User: The target is an ABM domain-containing protein from Bacillaceae. One of its helices presents a lysine to an antibody Fv, between a serine and a glycine-rich turn. What holds that lysine, and what lies around it?
Target: MNDEITVFMEYKIKAEFDEQYKTLMNSISSKLNAGGAADVHWYKAADQDSLYVEFFKVETYSMYLSLKEARLQKDVPVYSKLHEMIDGGAAKLHCWAFIKQNLEGKD
Starting Fv: VH: QVQLQQSGAEVKKPGESLKISCEASGYKSTLFWIGWVRQMPGKGLEWMGIILIADSYTRYSPPFQGQVTITADRSITTAYLEWSSLKASDTAMYYCARDSLFAFGGTFDPWGQGTLVTVSS VL: DIQMTQSPDSLAVSLGERATINCESSQTLDYSDDEFQDLAWYQQKPGQPPKLLISWGDELASGVPDRFSGSGSGTSFTLTISSLQAEDVAVYYCQQYFKAPVTFGQGTRLEIK

Predicted structure:
């Protein structure tokens, strides 16, 4: 059985792109949903300027790998534009995959 | 260079089962998506569903959910489209195509040559 | 689901003249800045599989002649062939990939005349 993967995408946005990035994130969220990602959440760090995190779920580890590969491609316009907005470019787009652990008891 | 080769044309009777294939070559890995598209005689293109070769994760267009089965064999980079019981209304050309974006729900490039399925009594 | 409607259903255009094919979506295919339109065009010649012509509303696929161009935003999109050639006789389809399930227009048949 494949485990559901919680994906974190983390990057710092150059200050001059705050408004453009907000618009771009709508596009990114839509592509995630169209591709079968679930529970898409978007956060700005409370304690670091212009640091953003995307949280979402994909159903399998291979889906995560496929998505990660796509996020780094320069010939996908929405992602290429994101790389331009990231402080330090695509090399500073950080990505982690987690498997949710169950806490015992009531949720 | 990525290429998709489909199995040959089929002539079947209602109620028979069928499994057609789409073999991919020229890939560096199994991290790619193959979609299936139906074209009924004289009609346009209908997306049926998509599969990730690496782990057989599938998604179906709602009209096709439960009507066909999409599977894969990653060891030979092949996707399959299968009917358990064909109907005359299943007569169509069936194409496979790769998602050209390595992303969810993208465009299709390249396409296989098509497999004509004819179902008649 | 997003419905894609093409117009006209068929057209005849003289060699060397401009052909224009329209595609309308039942909802917008962008995210309010219209820079990235999740819209593709395909060409299907008789007896052949479809071939990708344009992605992202206006980006030509590799090997596609520059007489083909895409334009439009929001819900209204256009495929233009600036100078029709004999080999351009085909059915043309638009496709949205903004929202699953991906859907195609019904097709536009293009003929010489």
């Amino acid at each position: 059985m494949n485990d559901e993967i919680t994906v974190f995408m983390e990057y710092k946005i150059k200050a001059e792109f705050d408004e453009q990035y907000k618009t771009l994130m709508n596009s990114i969220s839509s592509k995630l949903n169209a591709g079968g990602a679930a529970d898409v959440h978007w956060y700005k760090a409370a304690d670091q300027d212009s640091l953003y995190v995307e949280f979402f779920k994909v159903e399998t580890y291979s889906m995560y790998l496929s998505l990660k590969e796509a996020r780094l491609q320069k010939d996908v316009p929405v992602y290429s534009k994101l790389h331009e907005m990231i402080d330090g470019g695509a090399a500073k787009l950080h990505c982690w995959a987690f498997i949710k652990q169950n806490l015992e008891g009531k949720d | 260079q990525v290429q998709l080769q489909q199995s040959g044309a089929e002539v079947k009777k209602p109620g028979e089962s069928l499994k057609i294939s789409c073999e991919a070559s020229g890939y560096k890995s199994t991290l790619f998506w193959i979609g299936w598209v139906r074209q009924m005689p004289g009609k346009g293109l209908e997306w049926m569903g998509i599969i990730l070769i690496a782990d057989s994760y599938t998604r179906y267009s709602p009209p096709f959910q439960g009507q066909v089965t999409i599977t894969a064999d990653r060891s030979i980079t092949t996707a399959y489209l299968e009917w358990s019981s064909l109907k005359a209304s299943d007569t169509a050309m069936y194409y496979c195509a790769r998602d050209s974006l390595f992303a969810f729900g993208g465009t299709f490039d390249p396409w296989g040559q098509g497999t004509l399925v004819t179902v008649s009594s | 689901d997003i419905q894609m409607t093409q117009s006209p259903d068929s057209l005849a255009v003289s060699l060397g003249e401009r052909a224009t094919i329209n595609c309308e979506s039942s909802q917008t295919l962008d995210y309010s800045d219209d820079e990235f339109q999740d819209l593709a065009w395909y060409q299907q010649k008789p007896g052949q599989p479809p071939k990708l012509l344009i992605s992202w509303g206006d980006e030509l696929a590799s090997g596609v002649p520059d007489r083909f161009s895409g334009s439009g935003s929001g819900t209204s999109f256009t495929l233009t062939i600036s100078s029709l050639q004999a080999e351009d006789v085909a059915v043309y389809y638009c496709q949205q990939y903004f929202k699953a399930p991906v859907t195609f227009g019904q097709g536009t048949r293009l003929e010489i005349k």

Model: That is target Lys31, held by a salt bridge from light-chain (LC) Asp38 and by backbone hydrogen bonds from LC Tyr97 and heavy-chain (HC) Gly105. HC CDR3 covers the turn at Gly35 and Gly36, HC CDR2 meets target Glu59 to Met63, and LC CDR1 reaches Leu24 and Lys81. Numbering is sequential along each chain. All structures and outcomes here come from computation, not measurement.

User: Is HC D55S harmful or helpful to the complex?

Model: Very harmful, by prediction. Asp55 hydrogen-bonds to target Thr60 and rests against Ser62, whereas serine only touches Thr60. Nearby HC Tyr57 also loses its hydrogen bond to target Glu59, so the carboxylate probably helps position CDR2.

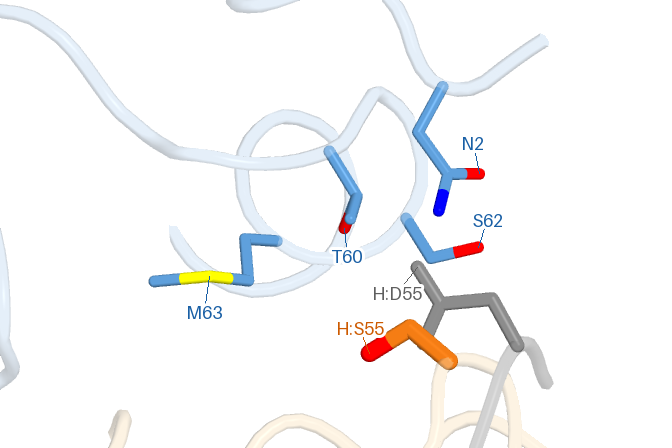
HC D55S by target Thr60, Ser62 and Met63, with the old side chain gray, the new one orange and the target blue. Each close-up shows one of several predicted models, with close polar atoms joined by dashes; the description keeps to bonds found in a majority of the models.

User: Does HC R59F/F102I/G105E reduce affinity?

Model: Yes, predicted affinity falls sharply. Phe59 cannot replace the arginine's hydrogen bonds to the backbone of target Ala34 and Gly35, and Ile102 loses the contact with Gln73. Glu105 touches Ala34 but gives up the bond to Lys31. Any of these could be responsible.

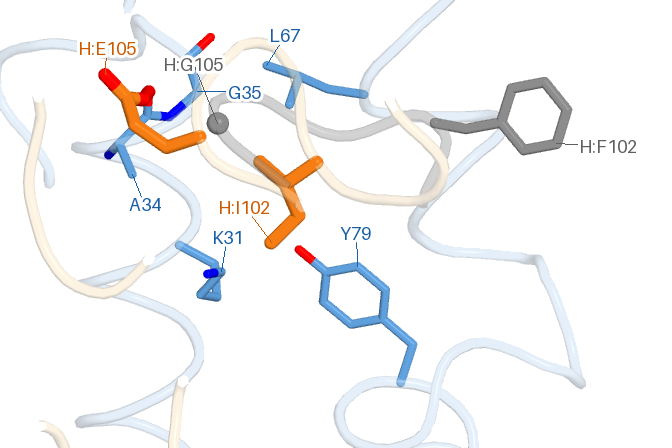
HC F102I/G105E near target Lys31, Ala34 and Gly35, with the old binder overlaid on the new pose.

User: Which way does affinity move with HC Y57F and LC D38P?

Model: Downward, in the prediction. Phe57 still lies against target Glu59 and Met63, but has no hydroxyl to bond to Glu59. Pro38 forfeits the salt bridge to Lys31. Two polar links go together, so their separate costs are unknown.

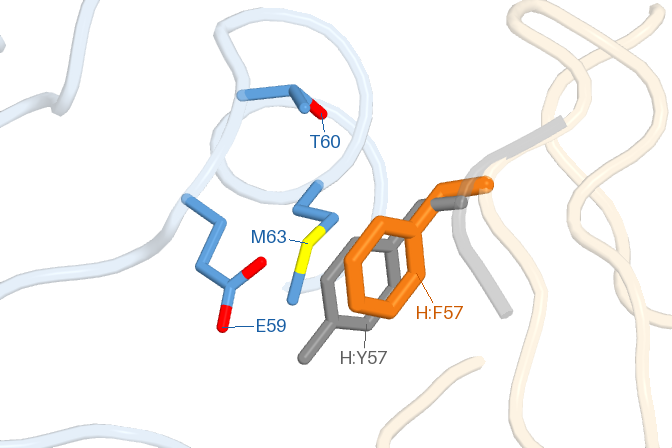
HC Y57F beside target Glu59, Thr60 and Met63.

User: Should HC A54Y with LC F36W go into affinity maturation?

Model: No, the pair is expected to undermine binding. Tyr54 leans on target Ser62, which alanine only grazes. Trp36 meets the same Leu24, Pro77, Val78 and Lys81 as phenylalanine, while HC Trp33 loses target Met63. The added bulk may unsettle the fit, though the contacts give no clear cause.

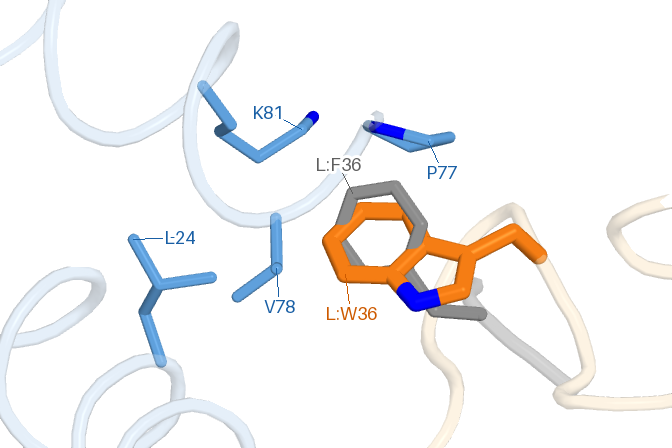
LC F36W among target Leu24, Pro77, Val78 and Lys81.

User: Is the mutant with HC L52F and LC D33K/E35N a poorer binder than the parent sequence?

Model: Yes, it is predicted to be far poorer, and no reliable pose emerges. In the parent sequence, Leu52 sits against target Ser62 and Met63, Asp33 skims Thr23, and Glu35 pairs with Lys81. Crowding by the ring or a more positive LC CDR1 could be at fault, but both are guesses.

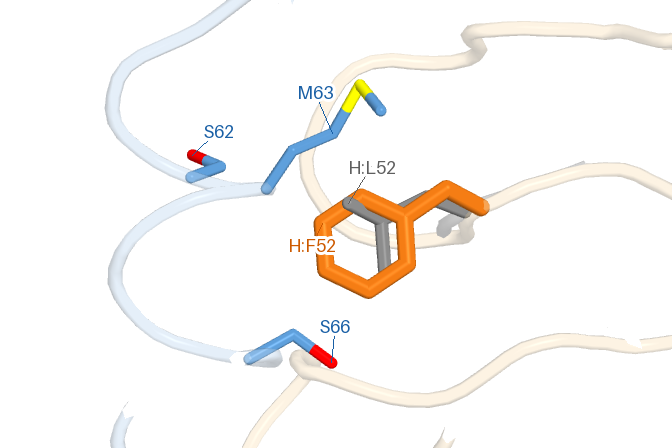
HC L52F near target Ser62, Met63 and Ser66.

User: Does HC G105A harm or help?

Model: It helps, according to the prediction, and joins the parent sequence. Glycine's backbone bond to target Lys31 gives way to alanine packing against Ala34, and HC Phe102 gains Gly35 and Ala70. A methyl group plausibly fills a small gap and steadies CDR3.

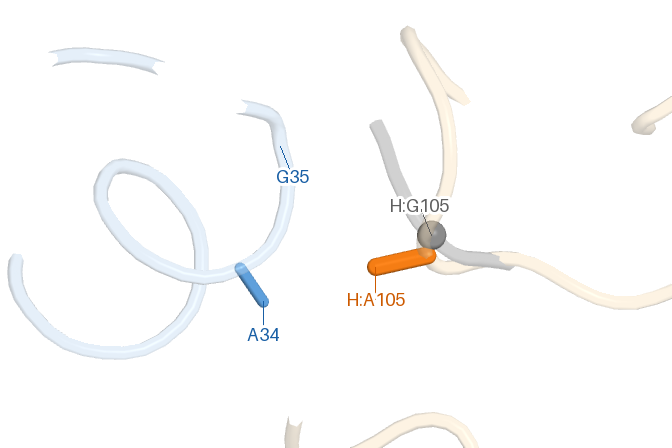
HC G105A next to target Ala34 and Gly35.

User: Does HC F102L with LC E35Y/Y97L lower affinity?

Model: Yes, modelled affinity decreases. Leu102 keeps target Gly35 but exchanges Ala70 and Tyr79 for Leu67. Tyr35 trades the Lys81 salt bridge for a hydrogen bond to Gln20 and broad packing, including Leu24 and Met85. Leu97 retains the backbone bond to Lys31. The wider contact may not make up for the lost charge pair or aromatic rings.

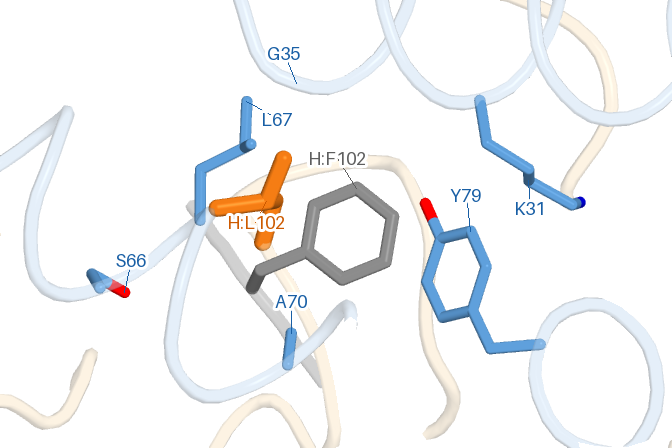
HC F102L near target Gly35, Leu67, Ala70 and Tyr79.

User: Where does affinity go with HC D55G/F102M and LC F98L?

Model: Steeply downward, as computed. Gly55 loses the hydrogen bond to target Thr60, Met102 shifts from Gly35 and Tyr79 toward Glu69, and position 98 stays marginal at Ser30. Given D55S, losing the aspartate is a likely contributor.

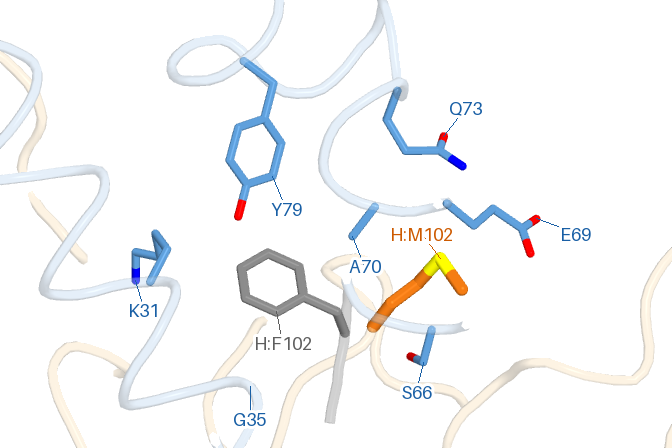
HC F102M near target Gly35, Glu69, Ala70 and Tyr79.

User: Is HC L101E/F104L one to take into maturation?

Model: It is optional, as predicted binding is about the same, and the parent sequence stays. Glu101 only brushes target Val76, where leucine packs. Leu104 keeps Gly35 but lets go of Gly36 and Met63. New contacts from HC Phe102 to target Glu69 and Gln73 may compensate.

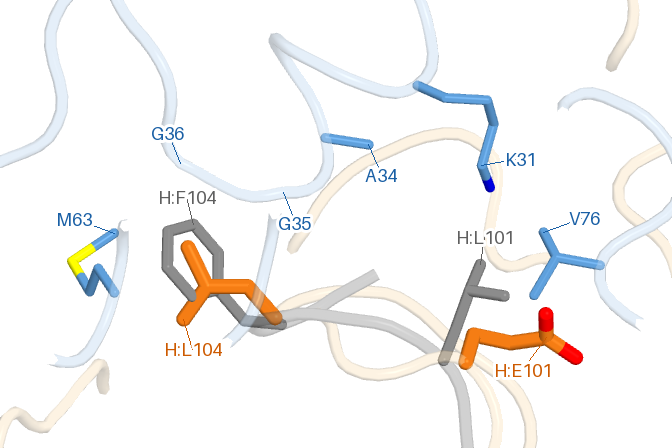
HC L101E/F104L near target Gly35, Gly36, Met63 and Val76.

User: Does HC L52K/A54I with LC A100G make a poorer binder?

Model: Yes, a much poorer one by prediction, with no trustworthy pose. Lysine puts a charge where Leu52 meets target Ser62 and Met63, which may be costly. The two replaced alanines only graze Ser62 and Ala34, but their part cannot be separated out.

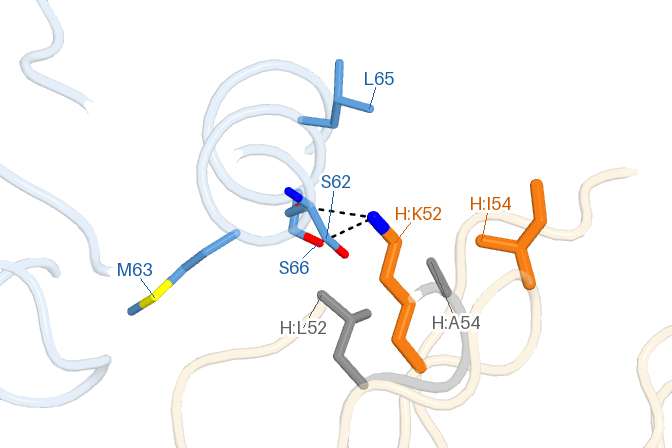
HC L52K/A54I near target Ser62, Met63, Leu65 and Ser66.

User: Is HC L101E alone harmful or helpful?

Model: Neither. It is predicted to be roughly neutral and is not kept. Packing on target Val76 again fades to a light touch, so that contact seems to matter little. By comparison with the double mutant, F104L also looks near neutral in that setting.

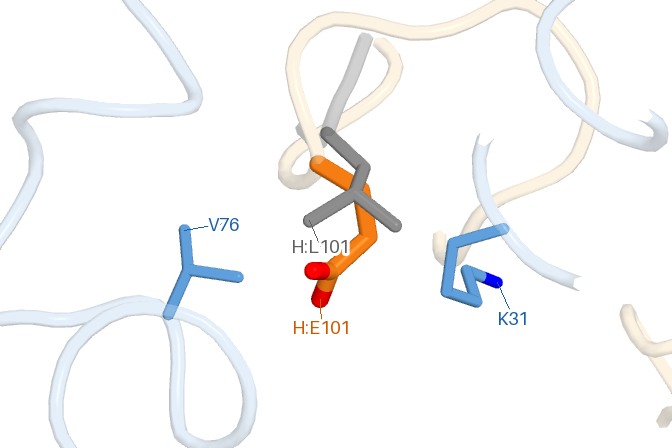
HC L101E near target Lys31 and Val76.

User: Does HC F104P reduce affinity?

Model: Yes, computed affinity drops. Proline keeps target Gly35 and loses Gly36 and Met63, but so does the tolerated leucine. The difference may lie in the backbone, since proline restricts the loop and has no amide hydrogen to donate.

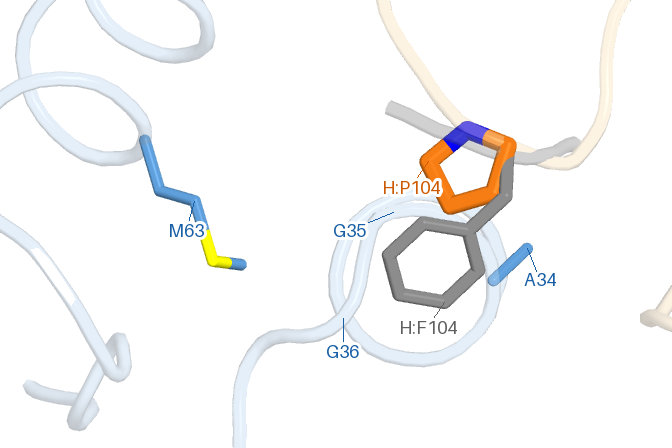
HC F104P by target Ala34, Gly35, Gly36 and Met63.

User: In which direction does HC D55E/L101I/A105D move affinity?

Model: Far downward, in the model. The longer Glu55 bonds to target Ser62 instead of Thr60, and HC Tyr57 loses its bond to Glu59, as with D55S. Ile101 keeps Val76 and adds Lys31. Asp105 leaves Ala34 for a salt bridge and backbone bond with Lys31. A disturbed CDR2, or the cost of burying another charge, may outweigh those gains.

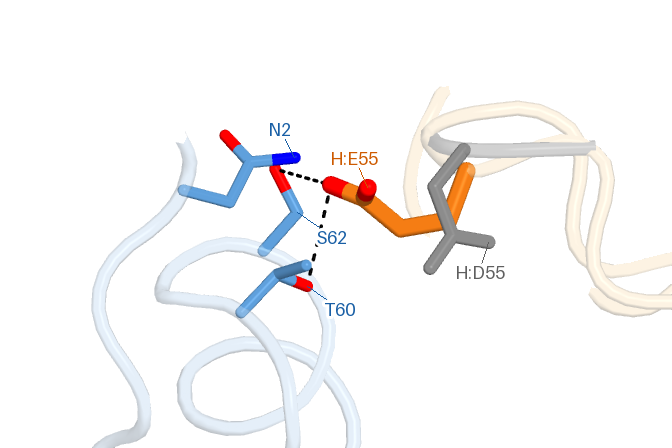
HC D55E by target Thr60 and Ser62, with the old binder overlaid on the new pose.

User: Should HC F104H with LC W56M/A100G enter the maturation round?

Model: No, it is predicted to weaken binding. His104 makes no stable contact where phenylalanine covers target Gly35, Gly36 and Met63. Met56 still meets Pro77, Gly100 loses a faint touch on Ala34, and LC Tyr97 loses its bond to Lys31. A polar ring may suit the turn poorly, though the edit is not isolated.

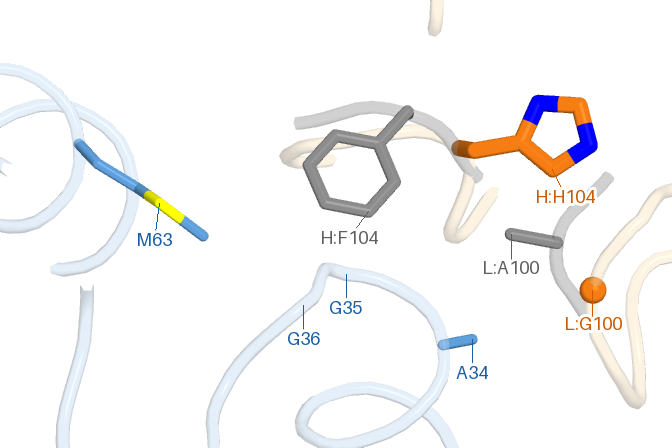
HC F104H and LC A100G near target Ala34, Gly35, Gly36 and Met63.

User: Is the mutant with HC A103G/F104L and LC E59R a poorer binder than the parent sequence?

Model: No, it is predicted to be better, and all three edits are carried forward. Gly103 eases away from target Gly35, while Leu104 moves from the turn and Met63 to Leu67 and Tyr79. LC Arg59 packs against Pro77, which glutamate hardly reaches. Glycine may let CDR3 resettle, but no single edit can be credited.

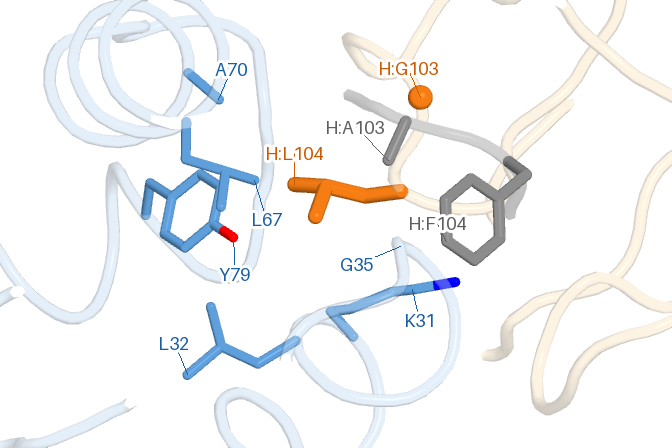
HC A103G/F104L near target Gly35, Leu67 and Tyr79, with the old binder overlaid on the new pose.

User: Is HC S56G/D99N harmful or helpful?

Model: Helpful, by prediction, and both edits enter the parent sequence. Neither position has a stable target contact before or after, so any effect is presumably indirect, through loop shape or charge. HC Phe102 gains target Gly35, Met63 and Ser66, while HC Arg59 loses a bond to the Gly35 backbone.

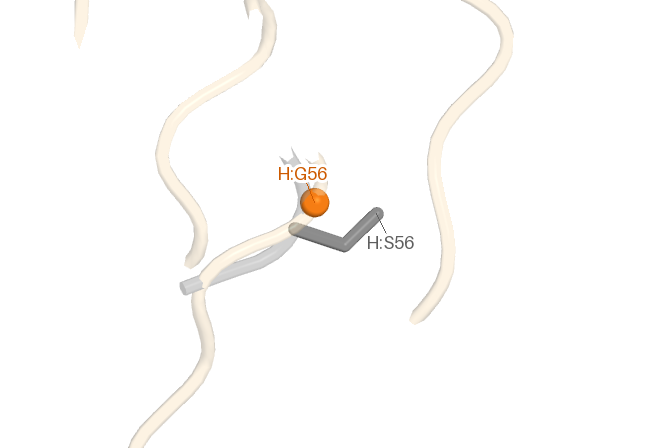
HC S56G, with no target residue near enough to draw.

User: Does HC L52I with LC E35D/R59Y cost affinity?

Model: Yes, expected affinity decreases. Ile52 keeps target Ser62 and Met63, and Tyr59 keeps Pro77. The shorter Asp35 loses the salt bridge to Lys81, a plausible cause, although HC Phe102 also slips off Gly35 and Met63.

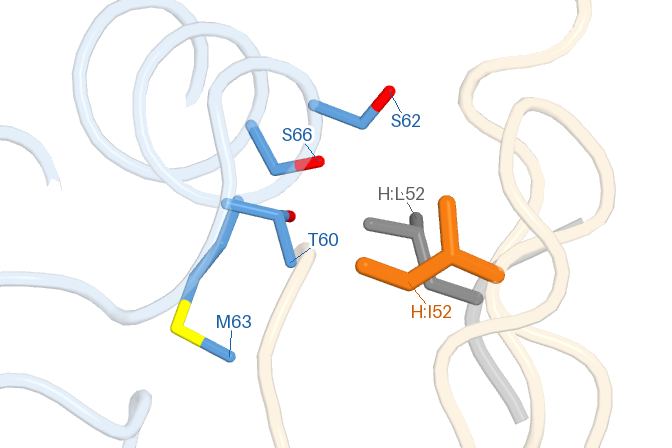
HC L52I near target Thr60, Ser62, Met63 and Ser66.

User: Which design is best overall, and what does this target want?

Model: The best carries HC S56G/D99N/A103G/F104L/G105A and LC E59R. It has a confidently modelled interface and is predicted to bind far better than the start.
Final Fv: VH: QVQLQQSGAEVKKPGESLKISCEASGYKSTLFWIGWVRQMPGKGLEWMGIILIADGYTRYSPPFQGQVTITADRSITTAYLEWSSLKASDTAMYYCARNSLFGLAGTFDPWGQGTLVTVSS VL: DIQMTQSPDSLAVSLGERATINCESSQTLDYSDDEFQDLAWYQQKPGQPPKLLISWGDRLASGVPDRFSGSGSGTSFTLTISSLQAEDVAVYYCQQYFKAPVTFGQGTRLEIK

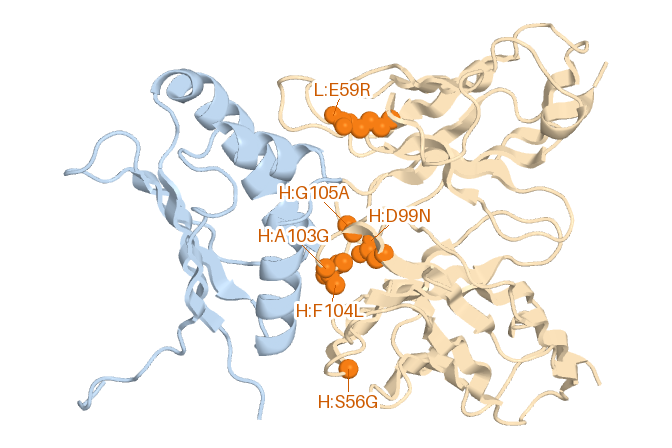
The final complex, with the target pale blue, the binder pale orange and the changed side chains as orange spheres.

The predictions favor an aspartate at HC 55 to bond with target Thr60, and a small nonpolar alanine at HC 105 against Ala34. They also favor hydrophobic cover for the glycine turn from HC Phe102 and Leu104, the latter now back on Gly35 and Gly36 with a backbone bond to Gly35. HC 101 tolerates glutamate.

With less certainty, since these positions change only alongside others, they favor keeping LC Asp38 and Glu35 opposite target Lys31 and Lys81, and HC Tyr57 and Arg59 opposite target Glu59. The same goes for HC Leu52 against Met63 and LC Phe36 among Leu24, Pro77 and Val78.

They argue against replacing HC Asp55 or putting proline at HC 104. More tentatively, they disfavor histidine at HC 104, acids at HC 105, bulk or charge at HC 52, and giving up either lysine salt bridge.